Student: How does a small protein grip the exposed edge of a β-sheet, where backbone groups want hydrogen bonds and the side chains mix aromatic, polar and charged groups? The target is a DUF402 domain-containing protein from Ktedonobacteraceae, and the binder has 66 residues.

Target: MKRKRADRGDGWKRISKYRFVLQSSEIETFQGHASLIYFDEVREPLWVPYAGQSICIVDDSYSWLQLFPQGARHAATVMFNAQGEIVQWYIDICKRTFVDEQGVLWYEDLYLDIIFLPGDKIELIDVDELDEALEQGIISDDEYNLAWNEASALLTRLEEQRFPLVLLAEQYRASLLAQMPLAEA

Starting binder: KKNKTTILPYEFIDDKLTLIKKIEIEKDDDDGGYVLVKTYYKDDDDDDDDDEDDLILVSETKFPIQ

Predicted complex (target, then binder):
Amino acid sequence: MKRKRADRGDGWKRISKYRFVLQSSEIETFQGHASLIYFDEVREPLWVPYAGQSICIVDDSYSWLQLFPQGARHAATVMFNAQGEIVQWYIDICKRTFVDEQGVLWYEDLYLDIIFLPGDKIELIDVDELDEALEQGIISDDEYNLAWNEASALLTRLEEQRFPLVLLAEQYRASLLAQMPLAEA
Amino acid sequence: KKNKTTILPYEFIDDKLTLIKKIEIEKDDDDGGYVLVKTYYKDDDDDDDDDEDDLILVSETKFPIQ
């Protein structure tokens, strides 16, 4: 089980300059954390396979919105291009999220990931990584079942509510972008 | 506290992640309600960019809710 940090502060060599905002909310409409990474200067764009093609998910002026609902066993990343359009949804299944004493938001990755684009088929990936982790004793039977239970529930919910999620993501991105430090003029 | 929002903007340049400020927003719905906004900045004499304990309160503003 691997811990990931929302701010990417443990190093991402392809990115030389970015801005990051973490919002922690305890209000009726959302309890949890939301963050935005805005990529100001990218040394090497990141291209990933999707649906038999290659798509760019990191380049100059791209941004990643991450949503960490309180108590959820997932973290959602919404990747935006330079025009502010969504190019991919990437949902990590996790055991938990927590904020450490330095204010860094962490999530404990349970291998399964859900990816999709608006209007497209929802895909579950990395089942082989989860199976290997169980076989090697890296995770318990309880953690394996937890990952599948969360993934199954999410797939059902996403198929029923795909359009509302897109609107919410754009609203959160706009709000967090307004809270960014100003770039050099 | 269920009506609180905290906002932490950062800059990352050449392997260094630097906290810019801390914003706390507290909303109270009682009696027509108010929004309290506190903004904290790092002390200019402090080199520790990652420690929230080094932040000093710079402004505090209370807004009525319409």

Tutor: It can extend the sheet. The binder's first strand pairs with the target's backbone from Ser16 to Glu26, while Leu17 and Ile20 on its second strand touch nearby surfaces. All structures and outcomes here are a model's predictions, and real binding may differ. Each trial modifies the best design so far, the incumbent.

Student: What does N3S/P9A do in the binder's first strand?

Tutor: Computed binding goes up, and this becomes the incumbent. Asn3 only grazes the target's Glu26 and Ile27, whereas Ser3 rests against Ile27. Ala9 keeps proline's contact with the target's Pro181. Proline lacks a backbone NH and fits strands poorly, so removing it may help, but either swap could be responsible.

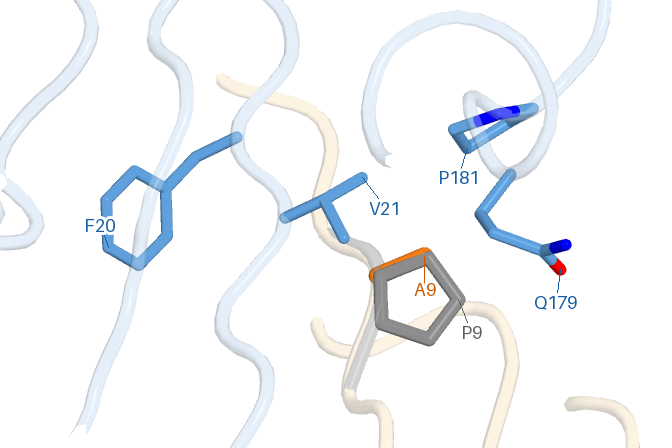
P9A near the target's Val21 and Pro181, with the old side chain gray, the new one orange and target residues blue. Throughout, dashed lines are the polar contacts of just the one model drawn; the text counts only contacts that most of the models share.

Student: What about L8Y/I20L, one swap in each of those strands?

Tutor: Computed binding holds level, so the incumbent stays. Tyr8 makes the same backbone hydrogen bonding to the target's Leu22 as leucine, which needs no particular side chain. Leu20 settles against the target's Pro181, where Ile20 has no steady contact in this incumbent, but brings no evident benefit.

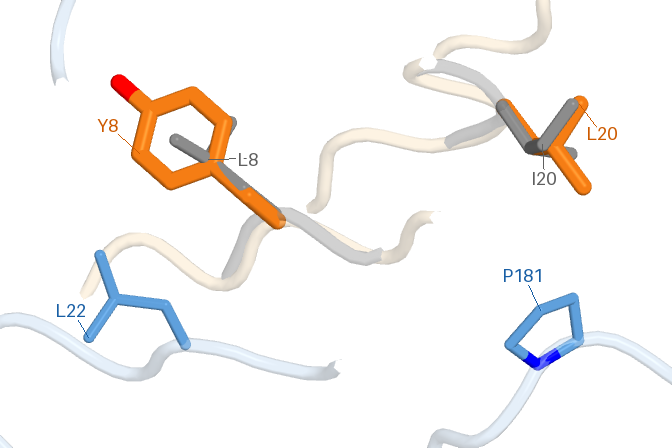
L8Y/I20L with the target's Leu22 and Pro181.

Student: And L8Y/I23V?

Tutor: The calculation has no preference, and neither swap is kept. Position 8 still pairs with the target's Leu22. On the second strand, isoleucine and the smaller valine both just brush the target's Gln179, so there seems little to lose.

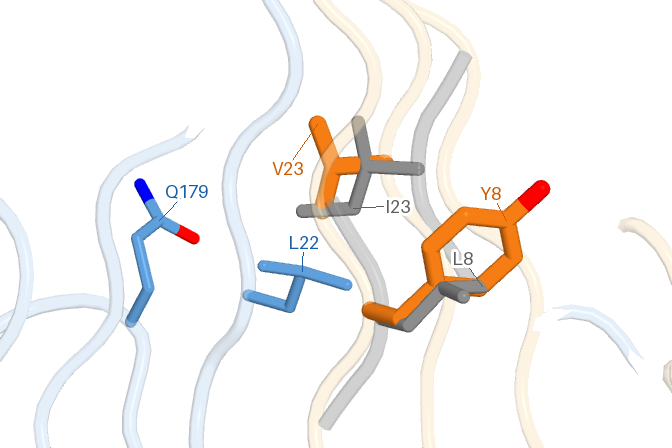
L8Y/I23V with the target's Leu22 and Gln179.

Student: How does T5I/L8K/L17N fare?

Tutor: It is disfavored by the calculation. Ile5 extends threonine's contact with the target's Gln23 to Ser25 and Ile27, and Lys8 preserves the backbone pairing. Asn17, however, loses leucine's packing against the target's Asp7 and Tyr18. That loss is a plausible cause, though three simultaneous swaps leave it unproven.

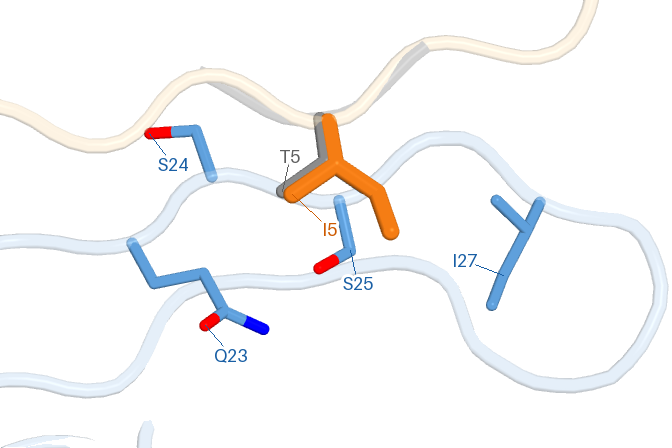
T5I beside the target's Gln23, Ser25 and Ile27.

Student: What happens with I7M/Y10R?

Tutor: Computed binding goes down sharply, and the binder shifts. Met7 touches the target's Gln23 and Gln179, as isoleucine does. Arg10 keeps its backbone pairing with the target's Phe20, adding a salt bridge to Asp7 and a hydrogen bond to Gln102's backbone, but loses tyrosine's packing on Phe20. The binder's Leu17 also leaves Asp7 and Tyr18. New contacts, including some elsewhere, apparently fail to compensate.

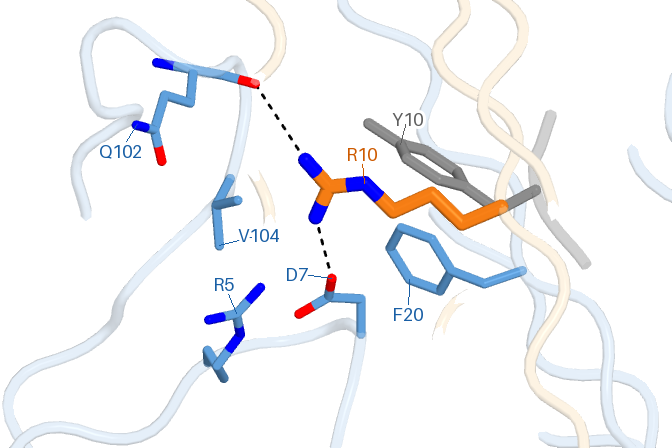
Y10R among the target's Asp7, Phe20 and Gln102.

Student: What comes of K2T/L8G/A9V?

Tutor: Computed binding is about the same, leaving the incumbent in place. Thr2 gives up only a glancing contact with the target's Glu26, and Val9 leans on the target's Val21 instead of Pro181. Even Gly8 maintains the pairing with Leu22, suggesting that the backbone does the work at this position.

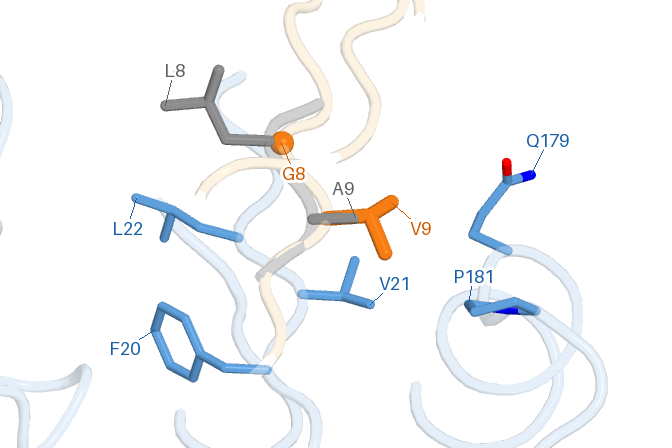
A9V and L8G near the target's Val21, Leu22 and Pro181.

Student: And T6S/A9F/L17F?

Tutor: The calculation strongly disfavors it. In the incumbent, these positions meet the target's Ser24 backbone, Pro181, and Asp7 with Tyr18, respectively. The variant cannot be placed reliably, so it has no trustworthy contacts to compare. Two bulky rings might crowd the interface, and serine favors strands less than threonine, but these are guesses.

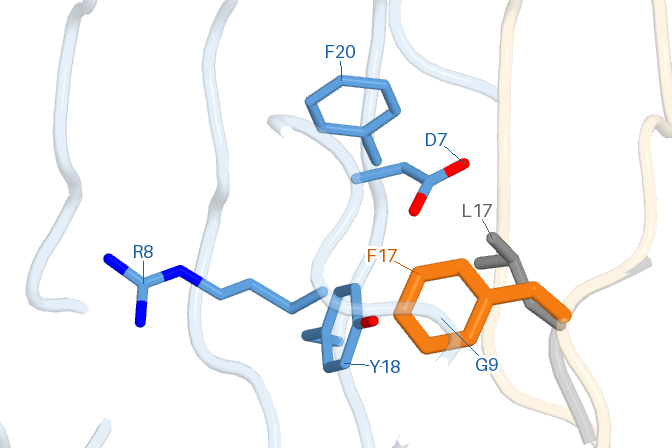
L17F laid onto the earlier design's pose, near the target's Asp7, Tyr18 and Phe20.

Student: What does Y10R/F12H do to the first strand's aromatic pair?

Tutor: Computed binding goes down. Arg10 retains contact with the target's Phe20 this time and bridges to Asp7, but lies near the positive Arg5. His12 keeps phenylalanine's pairing and packing with the target's Tyr18, adding a hydrogen bond. The binder's Asp14 also gains bonds to Ser16 and Arg43. Both trials containing Y10R lose ground, hinting that tyrosine suits this spot better, although neither isolates it.

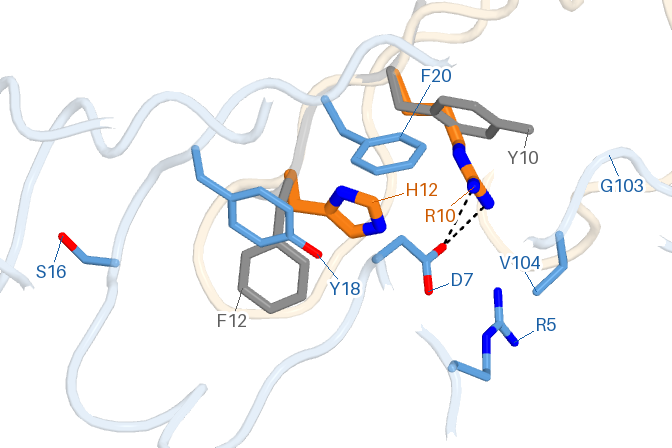
Y10R/F12H with the target's Arg5, Asp7, Tyr18 and Phe20.

Student: How about L8W/E11I/K21L?

Tutor: This set is disfavored by the calculation. Trp8 adds packing against the target's Leu22 and Ser24 to its backbone pairing. Ile11 touches the target's Pro181 as glutamate does, and Leu21, like lysine, scarcely reaches Gln179. All three make the surface greasier, but the contacts do not explain the decline.

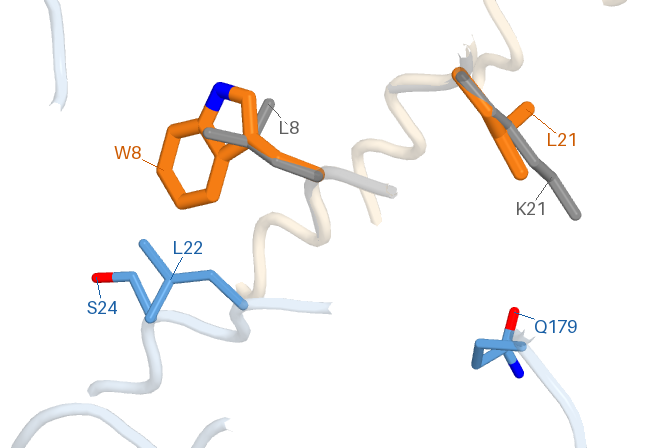
L8W and K21L with the target's Leu22, Ser24 and Gln179.

Student: What is the effect of K4R/L8R?

Tutor: Computed binding hardly moves, and the incumbent remains. Both positions hold the same backbone hydrogen bonds as before, to the target's Glu26 and Leu22. Arg4 forms no salt bridge with Glu26, so being neighbors across a sheet does not guarantee that opposite charges pair.

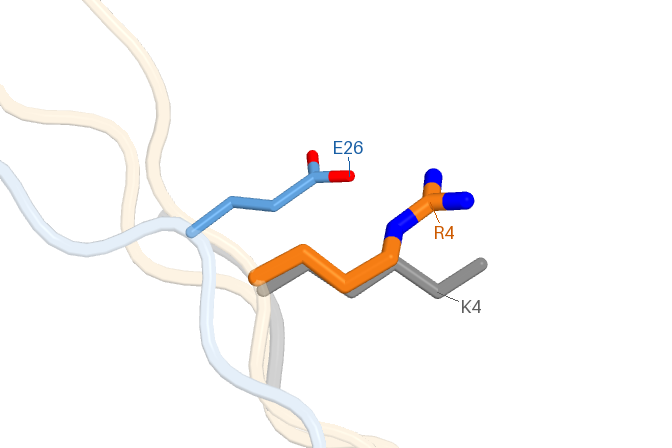
K4R beside the target's Glu26.

Student: And L8Y/L17K/I23V?

Tutor: The calculation favors it, and all three swaps enter the incumbent. Tyr8 and Val23 keep the old contacts, and together they made no difference earlier, which points to L17K. Lys17 trades leucine's packing on the target's Asp7 and Tyr18 for a salt bridge with Asp7, despite the target's Arg5 nearby. The binder's Phe12 also gains packing on Asp7, Gly9 and Phe20. A long, flexible, positive side chain may both reach the acid and let that ring settle, whereas asparagine makes no lasting contact here.

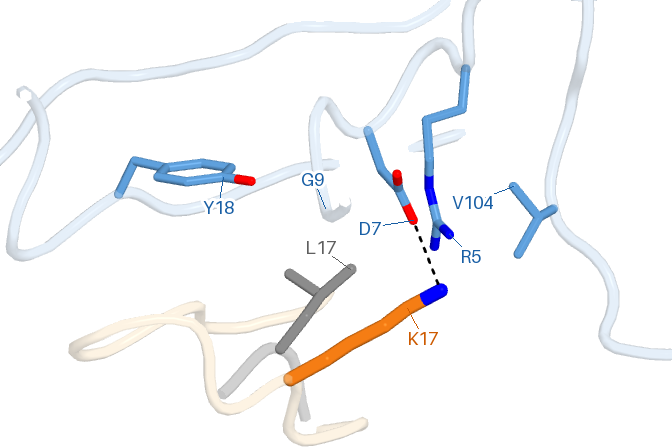
L17K near the target's Arg5, Asp7 and Tyr18.

Student: What about D44E/D53K/I65L, in the binder's loops?

Tutor: Computed binding is essentially unchanged, so they are left behind. None of these positions holds a contact with the target before or after, which probably explains why even a charge reversal passes unnoticed.

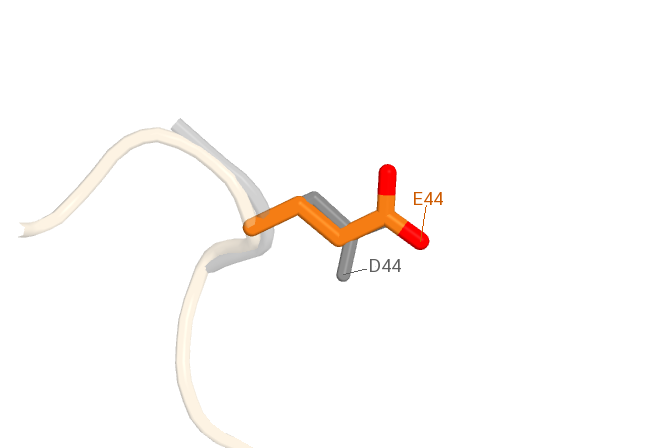
D44E, with no target residue close enough to draw.

Student: How does I20L/D43N/T61I compare?

Tutor: It is neither favored nor disfavored, and the incumbent stands. Ile20 now packs against the target's Pro181, and leucine does likewise, with the binder's Lys21 joining in. Binder positions 43, in a loop, and 61, in the fourth strand, remain off the interface. The two similar hydrophobic residues look interchangeable at 20.

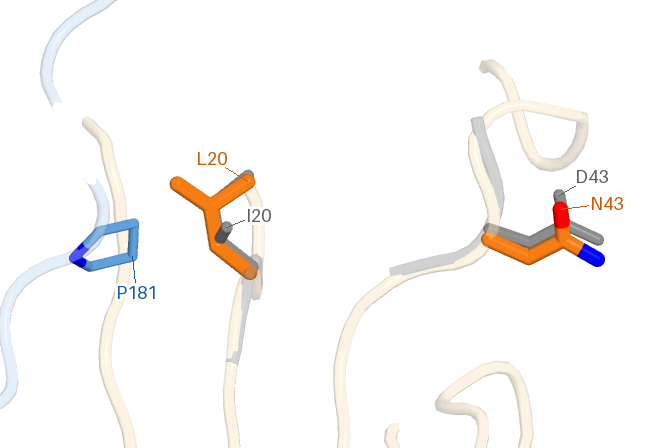
I20L and D43N, with the target's Pro181.

Student: What follows from D15S/I20L/V23Y?

Tutor: Computed binding goes down a long way. Loop residue 15 skims the target's Gly11 and Trp12 either way, and Leu20 stays on Pro181. The larger Tyr23 presses against the target's Gln179, while the binder's Lys21 loses its hydrogen bonding there. Glu11 gains a salt bridge to the target's Lys17. Since I20L is tolerated elsewhere, suspicion falls on tyrosine intruding or on removing Asp15, but the two are not separated.

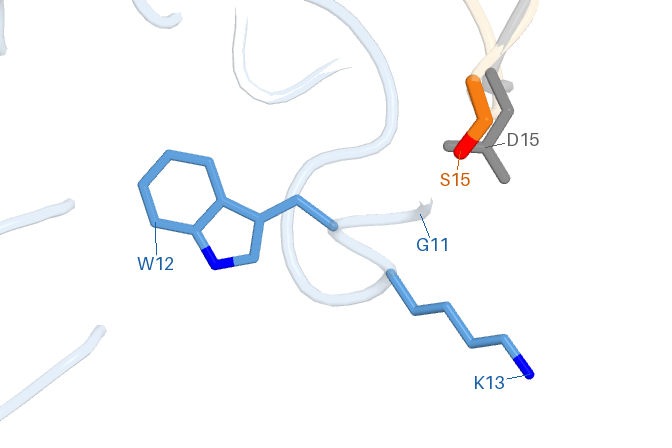
D15S near the target's Gly11, Trp12 and Lys13.

Student: And F12Y/D14P, around the end of the first strand?

Tutor: The pair is heavily disfavored by the calculation, and the binder moves. Tyr12 stays with the target's Tyr18 and touches Ser16, but loses Asp7, Gly9 and Phe20. Pro14 merely rests on Ser16, giving up aspartate's backbone bonding there and its salt bridge to the target's Arg43. The binder's Lys17 loses its bridge too. Proline's missing NH and charge could explain this, as could a hydroxyl crowding the site around position 12.

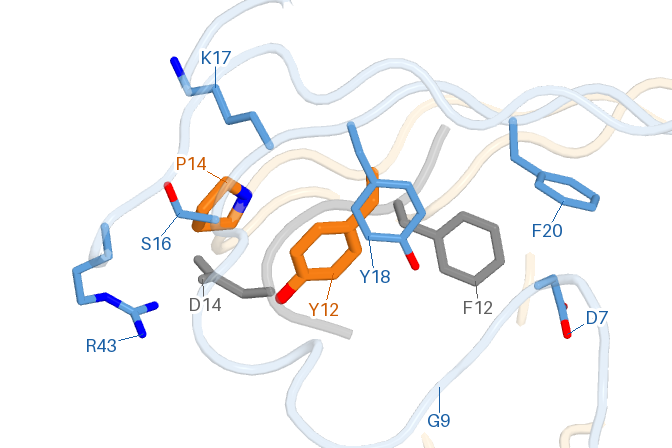
F12Y/D14P with the target's Asp7, Ser16, Tyr18, Phe20 and Arg43.

Student: What does I7F/D14H/I20W give?

Tutor: Computed binding goes down steeply. Phe7 adds the target's Leu176 to isoleucine's contacts with Gln23 and Gln179. His14 keeps the Ser16 pairing but loses the Arg43 salt bridge, and Trp20 comes away from Pro181. The binder's Ala9 and Lys21 also let go of Pro181 and Gln179. The large rings may disturb that patch, and the lost charge may contribute.

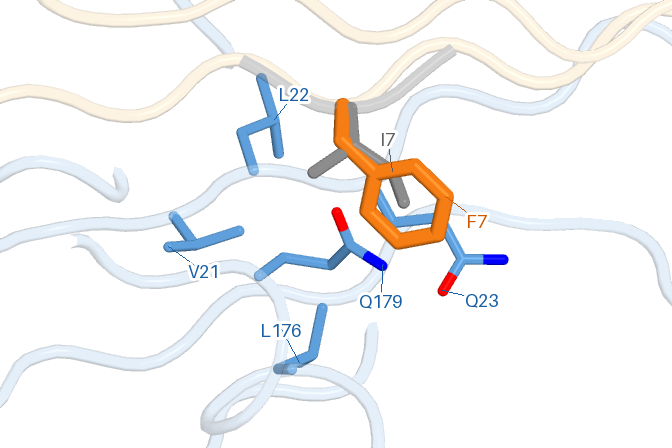
I7F beside the target's Gln23, Leu176 and Gln179.

Student: Which design is best overall, and what does this target want?

Tutor: The incumbent carrying N3S/L8Y/P9A/L17K/I23V is strongly favored over the start by the calculation, and its interface is predicted with confidence.

Final binder: KKSKTTIYAYEFIDDKKTLIKKVEIEKDDDDGGYVLVKTYYKDDDDDDDDDEDDLILVSETKFPIQ

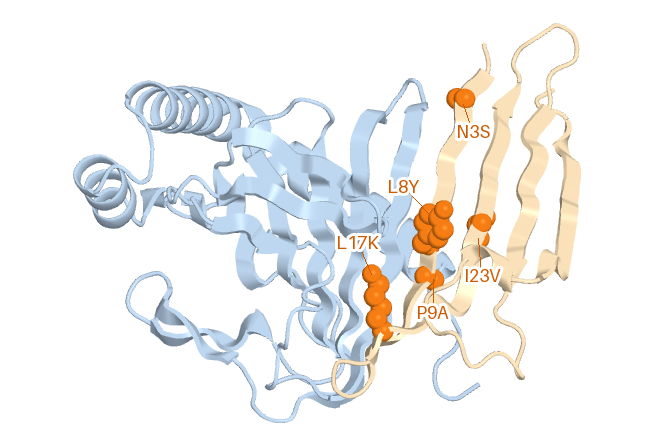
The final complex, with the target pale blue, the binder pale orange and side chains that differ from the start as orange spheres.

Tutor: The predictions favor an unbroken edge strand, with binder positions 4, 6, 8, 10, 12 and 14 pairing along the target's backbone from Glu26 to Ser16. Position 8 accepts varied side chains, and the distant loop positions tried matter little.

The clearest side-chain preference is lysine at binder position 17, facing the target's Asp7. With less certainty, because swaps come in groups, the predictions favor Tyr10 and Phe12 against the target's Phe20 and Tyr18, and Asp14 opposite Arg43. They also favor Ser3 against the target's Ile27, and modest hydrophobic residues around its Gln179 and Pro181: isoleucine at 7, alanine or valine at 9, and isoleucine or leucine at 20, with Lys21 hydrogen bonding to Gln179.

They argue against arginine at 10, replacing Asp14, and large rings at 7, 9, 17, 20 or 23, although none of these is tested alone. Extra contacts are no guarantee of better computed binding, especially when established ones are lost.